# Editing a minibinder against a Planococcus DUF1033 family protein

The target is a DUF1033 family protein from Planococcus.

Target sequence: MHEIFYTKGFEEPWWMLEGWEKDIRDQKSFDEFQEALAYFEERKKGMDQKFSSSKSKGQGAVAFWNEGDLAFCEECEENLQIYHGLLWTHNKKPINSF

Starting binder: GASRRKIVFPFIRNADEEIVGLEIELVREDGETYYNLYLYDEDGEAVRIRVYKSELLDEFGPMTPDEIADLAFELYYELQ

This is the structural model for those sequences.
């Protein structure tokens, strides 16, 4: 099972910090690698046009952001940078895990 | 509550070949986000270095685990 998550939160998607699932805004599943790849690349291309900054971890994790796009983090009691993420997993593991 | 994520790097060697393992633990606890960097020798003894995410973001922007691993070795040399 291939899954591609779109996340929005205070952490880059490649960390998968405990509780990260609450940051998932959208997800899609695929049985076949090539279907997942086509969706991931199309989604990434669209996000590259929307955000001024990005950084990749391997082939299956990308953080996107606009510098200074902050939101108030109640737990932190301060404004933090918002990161939008694309994260691709296969059988619950990132496709380019360590 | 605290949220954690650990990443393990087996077979890490540095210039002095003393360190053979590294673990990076991202922690969000009590409104703080920080990395615990555990560097292990061949005997399994560890040095722990803590770095706050806000400090790294201010200097370098967002970092991948691989980039933080490189930083861990630089910080280790400074402690020698």
């Amino acid at each position: 099972m291939h899954e591609i998550f779109y996340t929005k939160g205070f952490e880059e998607p490649w960390w998968m910090l405990e509780g990260w699932e609450k940051d998932i805004r959208d997800q899609k599943s695929f049985d076949e690698f090539q279907e997942a790849l086509a969706y991931f690349e199309e989604r990434k291309k669209g996000m590259d046009q929307k955000f001024s900054s990005s950084k990749s971890k391997g082939q299956g994790a990308v953080a996107f952001w606009n510098e200074g796009d902050l939101a108030f983090c109640e737990e932190c009691e301060e404004n933090l940078q918002i990161y939008h993420g694309l994260l691709w997993t296969h059988n619950k593991k990132p496709i380019n895990s360590f | 509550g605290a949220s954690r994520r650990k990443i393990v790097f087996p077979f890490i060697r540095n210039a002095d070949e003393e360190i053979v393992g590294l673990e990076i633990e991202l922690v969000r606890e009590d409104g703080e986000t920080y990395y615990n960097l555990y560097l292990y020798d061949e005997d399994g003894e560890a040095v722990r270095i803590r770095v706050y995410k806000s400090e790294l973001l201010d200097e370098f922007g967002p970092m991948t685990p691989d980039e933080i691993a490189d930083l861990a070795f630089e910080l280790y040399y400074e402690l020698q």

Every structure and change in binding described here is computed, not measured.

1. The first mutant changes I to K at binder position 7, where the isoleucine rests against the target's W15 and F98. Predicted affinity increases, and this mutant becomes the template, the design on which further edits are made. K7 lies against target L17, while binder F9 picks up W15 and binder R5 trades a hydrogen bond to W15's backbone for a salt bridge with target E75. A positive side chain probably suits this acidic target.

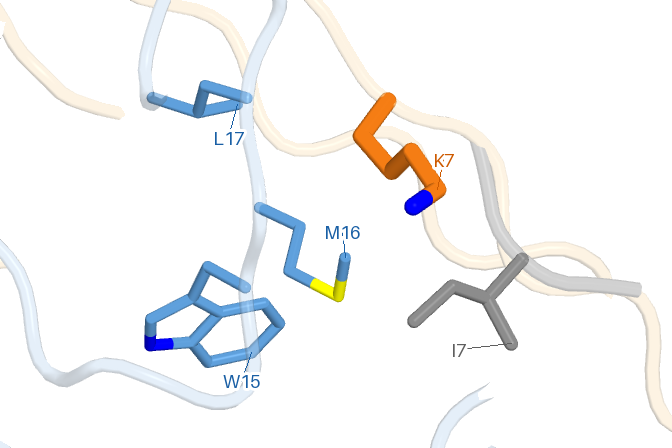
I to K at position 7 near target W15, M16 and L17, with the old side chain gray, the new one orange and target residues blue. In every panel, a dashed line is a polar contact in that particular model; the description keeps to bonds found in a majority of the models.

2. Next comes M to D at position 63, a loop residue whose backbone hydrogen-bonds to target W14. The edit is predicted to weaken binding, so the template stands. The mutant cannot be placed reliably on the target, which leaves the cause open.

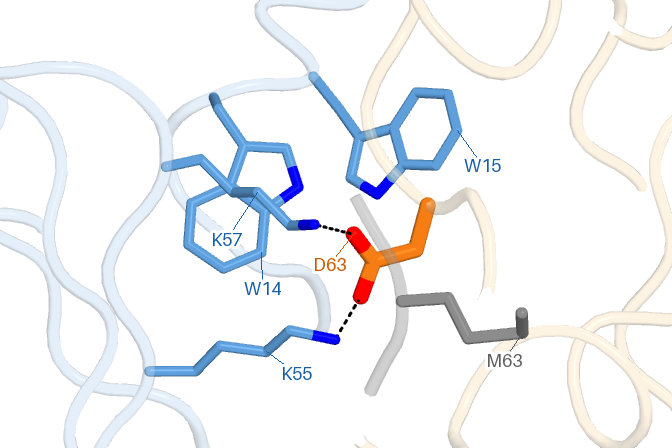
M to D at position 63, with target W14, W15, K55 and K57.

3. K to E at position 53 replaces a loop lysine that forms a salt bridge with target E12. The calculation strongly disfavors it, and the lysine stays. No dependable pose emerges, but the reversal probably turns attraction into repulsion beside target E11 and E12.

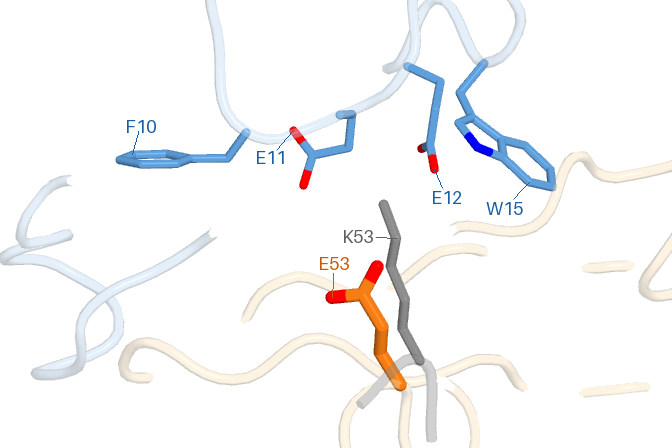
K to E at position 53, overlaid on the template's pose near target F10, E11, E12 and W15.

4. This mutant combines A to V at position 2, P to R at position 10 and M to D at position 63. Of the old residues, only M63 has a steady contact, its backbone bond to target W14. The set is predicted to stabilize the complex and becomes the template. The binder shifts: V2 pairs backbones with target E75, and R5 now bridges to target E11 and D23. D63 keeps the W14 bond and forms salt bridges with target K55 and K57, despite lying near acidic E12. R10 has no steady partner. Since D63 alone is disfavored, any value it has seems to depend on the accompanying edits.

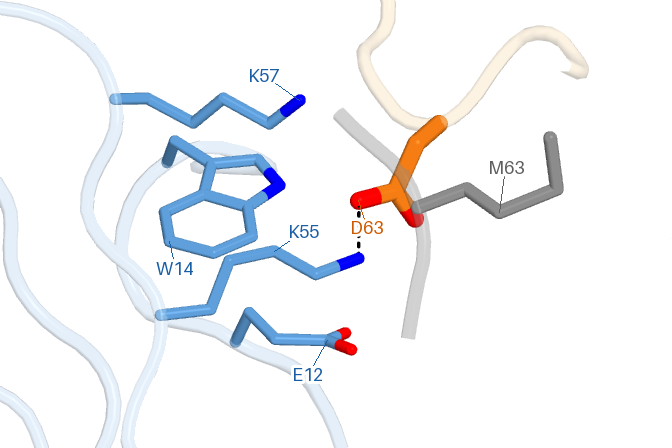
M to D at position 63 among target E12, W14, K55 and K57.

5. The edits are G to S at position 1, V to H at position 2 and G to N at position 31. The backbones of G1 and V2 bond to target E77 and E75 respectively, and G31 grazes target E78. Predicted affinity decreases sharply, and none is kept. The pose is uncertain, though bulkier residues may fit these loops poorly.

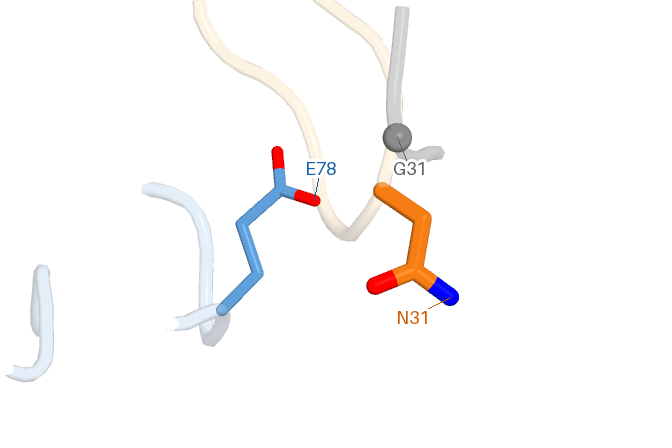
G to N at position 31, overlaid on the template's pose beside target E78.

6. K to I at position 7 comes with R to E at position 28. K7 hydrogen-bonds to the backbone of target W15 and M16. R28 bonds to the backbone of target F10, pairs with E11 and leans on C76 and L80. Together the edits are predicted to be highly deleterious and are dropped. There is no trustworthy pose, but neither new side chain can donate those hydrogen bonds, and E28 would probably repel target E11.

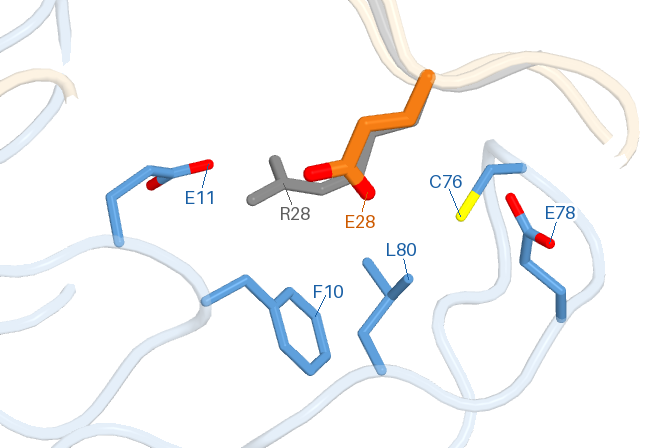
R to E at position 28, overlaid on the template's pose near target F10, E11, C76 and L80.

7. This mutant carries G to Y at position 31, D to I at position 63 and D to N at position 66. G31 skims target E78, D63 bridges to target K55 and K57, and D66 hydrogen-bonds to target S97 and F98. The combination is predicted to destabilize the complex, leaving the template unchanged. Y31 meets target E77 and N66 still bonds to F98's backbone, but I63 retains only the backbone bond to target W14. The lost salt bridges are one plausible cost.

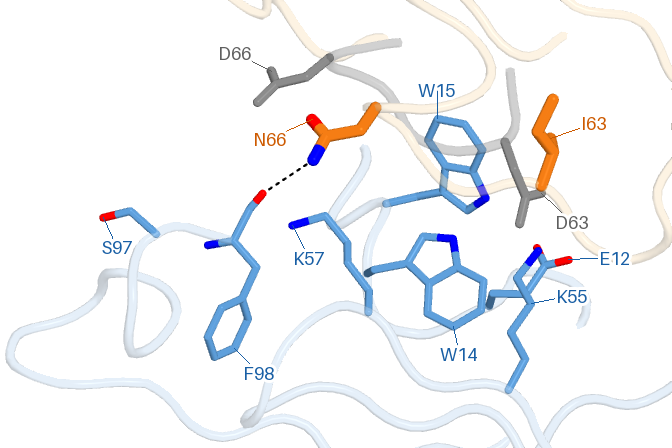
D to I at position 63 and D to N at position 66, with target W14, K55, K57, S97 and F98.

8. E to D at position 18 and R to E at position 48 alter binder residues with no lasting target contact. The calculation favors the pair, and both enter the template. Neither new residue engages the target. Binder D63 is no longer close to target E12, which may ease repulsion, although the link is indirect.

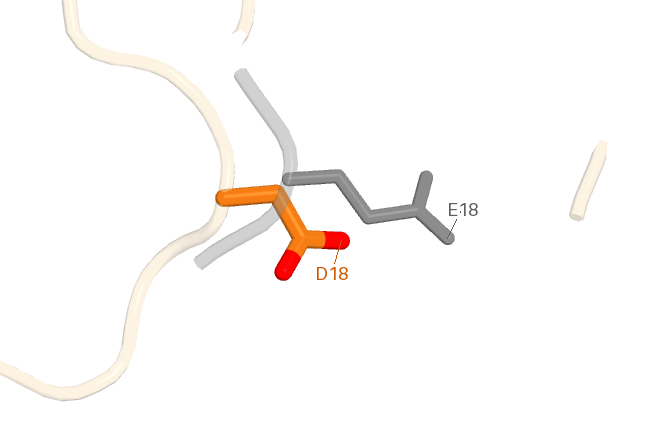
E to D at binder position 18, with no target residue near enough to draw.

9. R to P at position 10 accompanies D to M at position 66. R10 has no regular target partner, whereas D66 bonds to target S97 and F98. The mutant is predicted to weaken binding greatly and is set aside. Its placement is unresolved. Proline lacks a backbone NH and could disturb the binder's first strand, but its effect is not isolated here.

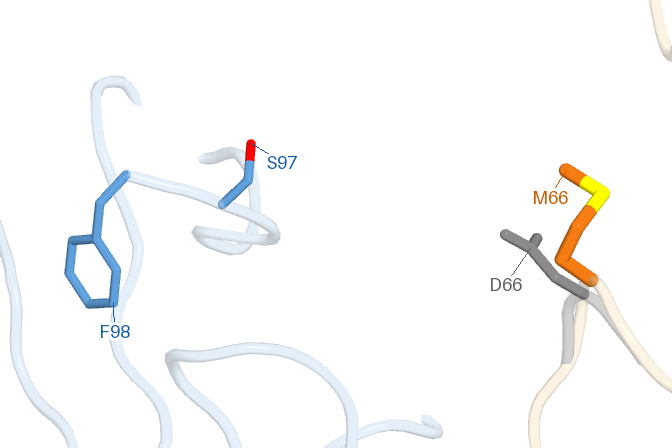
D to M at position 66 beside target S97 and F98.

10. V to T at position 47 changes a strand residue that makes no steady target contact. The edit is predicted to be neutral, and the template keeps valine. Threonine is similar in shape and also stays off the target, which probably explains the indifference.

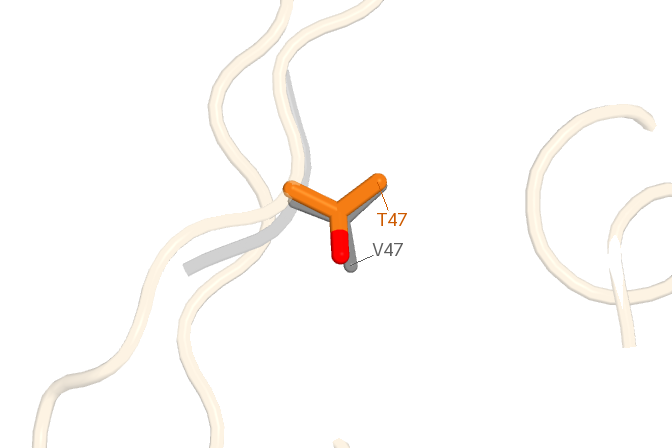
V to T at position 47, with no target residue in drawing range.

11. Here V to T at position 47 joins E to D at position 55 and D to M at position 66. Only D66 consistently touches the target, at S97 and F98. Predicted affinity decreases steeply, so the template holds. M66 nestles against the same residues without the hydrogen bonds, while T47 and D55 stay clear. These contacts alone do not account for so large a drop.

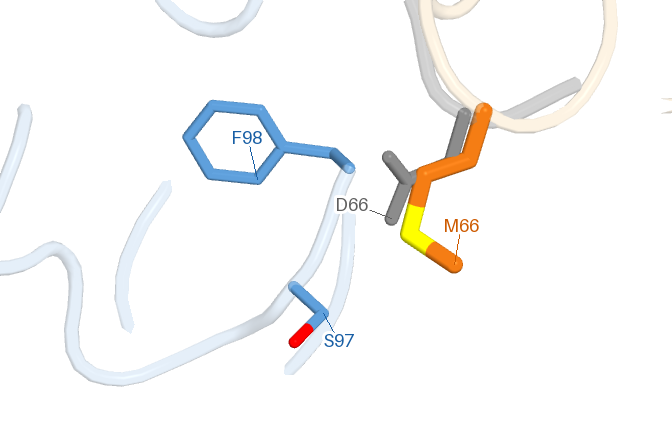
D to M at position 66, with target S97 and F98.

12. N to D at position 14 is combined with E to D at position 55 and D to M at position 66. N14 and E55 lack stable target contacts, and D66 bonds to target S97 and F98. This set is predicted to be beneficial and becomes the template. M66 again lies against S97 and F98, binder D63 settles against target K57 and nearer E12, and D14 and D55 find no partner. The mutant differs from the previous one only at positions 14 and 47, both outside the interface, so direct contacts do not explain the reversal.

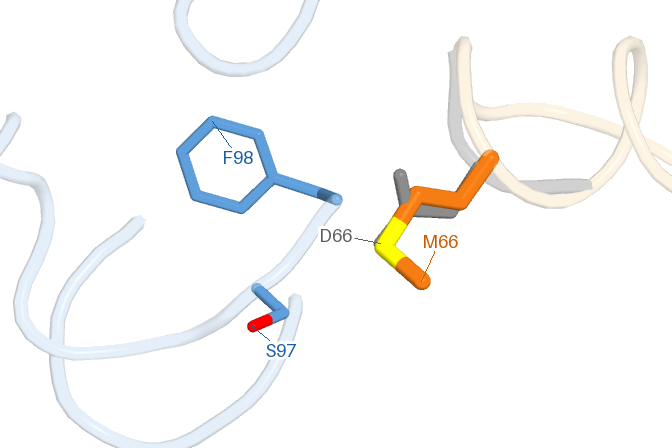
Target S97 and F98 alongside D to M at position 66.

13. The edits are V to A at position 2, F to Y at position 9 and M to D at position 66. V2 pairs backbones with target E75, F9 now has no steady contact, and M66 rests on target S97 and F98. The calculation disfavors this mutant, and it is not kept. A2 preserves the backbone bond, Y9 stays unengaged and D66 regains hydrogen bonds to F98. Binder D63 loses its packing against target K57, which may contribute.

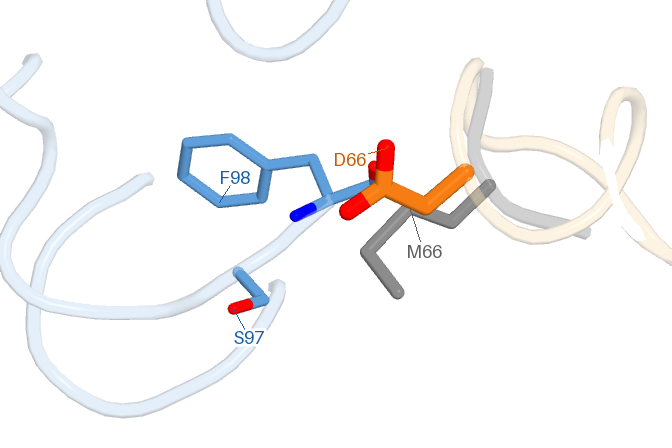
M to D at position 66 next to target S97 and F98.

14. P to A at position 62 replaces a loop proline with no persistent target contact. The edit is predicted to destabilize the complex severely, so proline remains. A62 makes no contact either, but binder D63 and M66 lose their packing against target K57 and S97. Proline's rigid ring probably holds the loop in a shape that positions them.

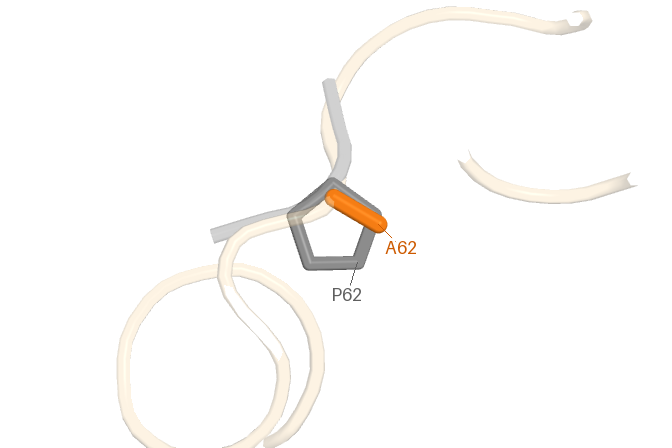
P to A at position 62, with no target residue close enough to show.

15. R to M at position 5 is paired with T to M at position 64. R5 bridges to target E11, touches L17 and bonds to E18's backbone, while T64 sits against target W14, K57 and F98. Predicted affinity decreases greatly, and both edits are discarded. No reliable pose results. Methionine cannot reproduce arginine's polar contacts and may be too long for threonine's place.

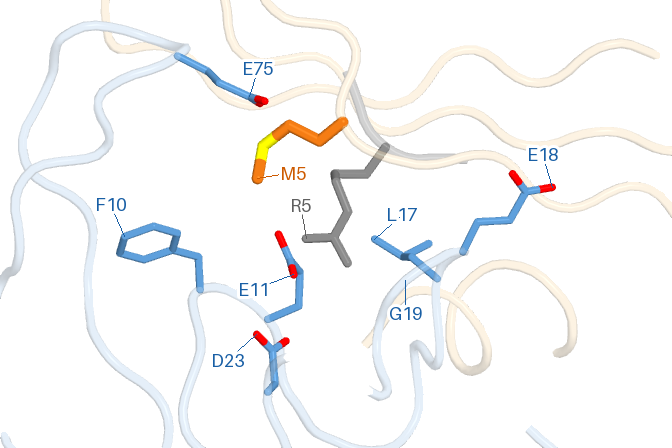
R to M at position 5, overlaid on the template's pose near target E11, L17, E18 and D23.

16. This mutant has Y to W at position 35, D to W at position 58 and E to Y at position 67. Y35 leans on target W15, D58 has no steady partner, and E67 brushes target K57. The trio is predicted to be strongly deleterious and is not adopted. With the binding mode uncertain, crowding by the larger aromatic side chains is only a guess.

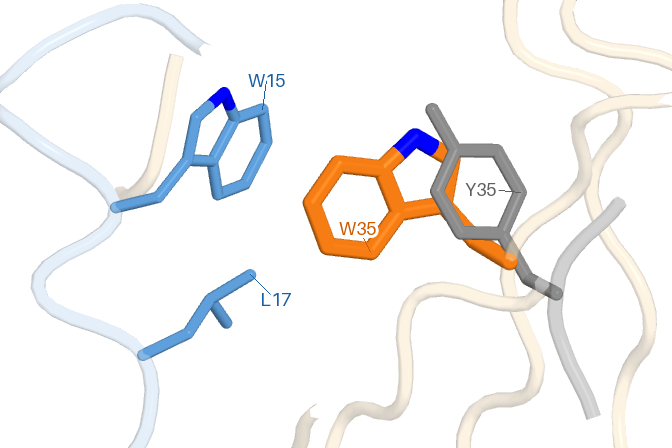
Y to W at position 35 near target W15 and L17.

The best design overall is mutant 12, predicted to bind far more strongly than the start, with a confidently modelled interface. It carries forward V2, K7, R10, D14, D18, E48, D55, D63 and M66.

Final binder: GVSRRKKVFRFIRDADEDIVGLEIELVREDGETYYNLYLYDEDGEAVEIRVYKSDLLDEFGPDTPMEIADLAFELYYELQ

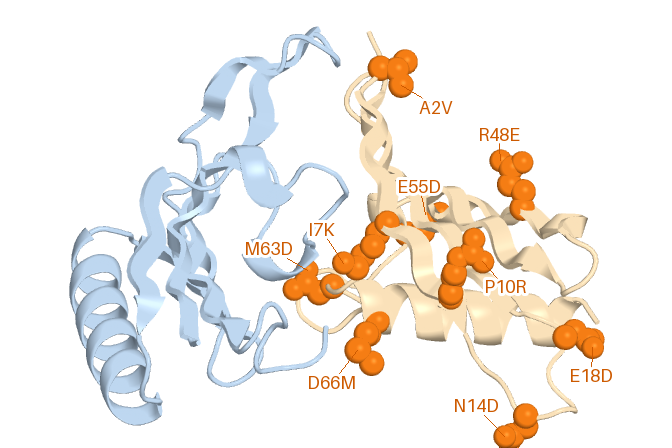
The final complex, with the target pale blue, the binder pale orange and side chains that differ from the start as orange spheres.

The predictions favor a binder that presents positive side chains to the target's acidic loop from E11 to E18. Binder R5 and R28 pair with target E11, and binder K7 donates hydrogen bonds to the backbone of target W15 and M16. Single edits support lysine at positions 7 and 53, while the case for the arginines rests on contacts and combined edits.

The target's W14, W15, L17 and F98 are covered in the model by uncharged, largely nonpolar side chains: binder L26, Y35, T64, P65, M66 and I68. Beside them, the calculation favors a rigid proline at binder position 62. An aspartate at 63 complements target K55 and K57, although it, like methionine at 66, is favored only in certain combinations. The binder's first residues add backbone hydrogen bonds to target E75 and E77.

The predictions argue against replacing the basic residues facing target E11 and E12 with acids, against loosening the loop at binder position 62 and, less certainly, against adding bulk at binder positions 31, 35 and 64.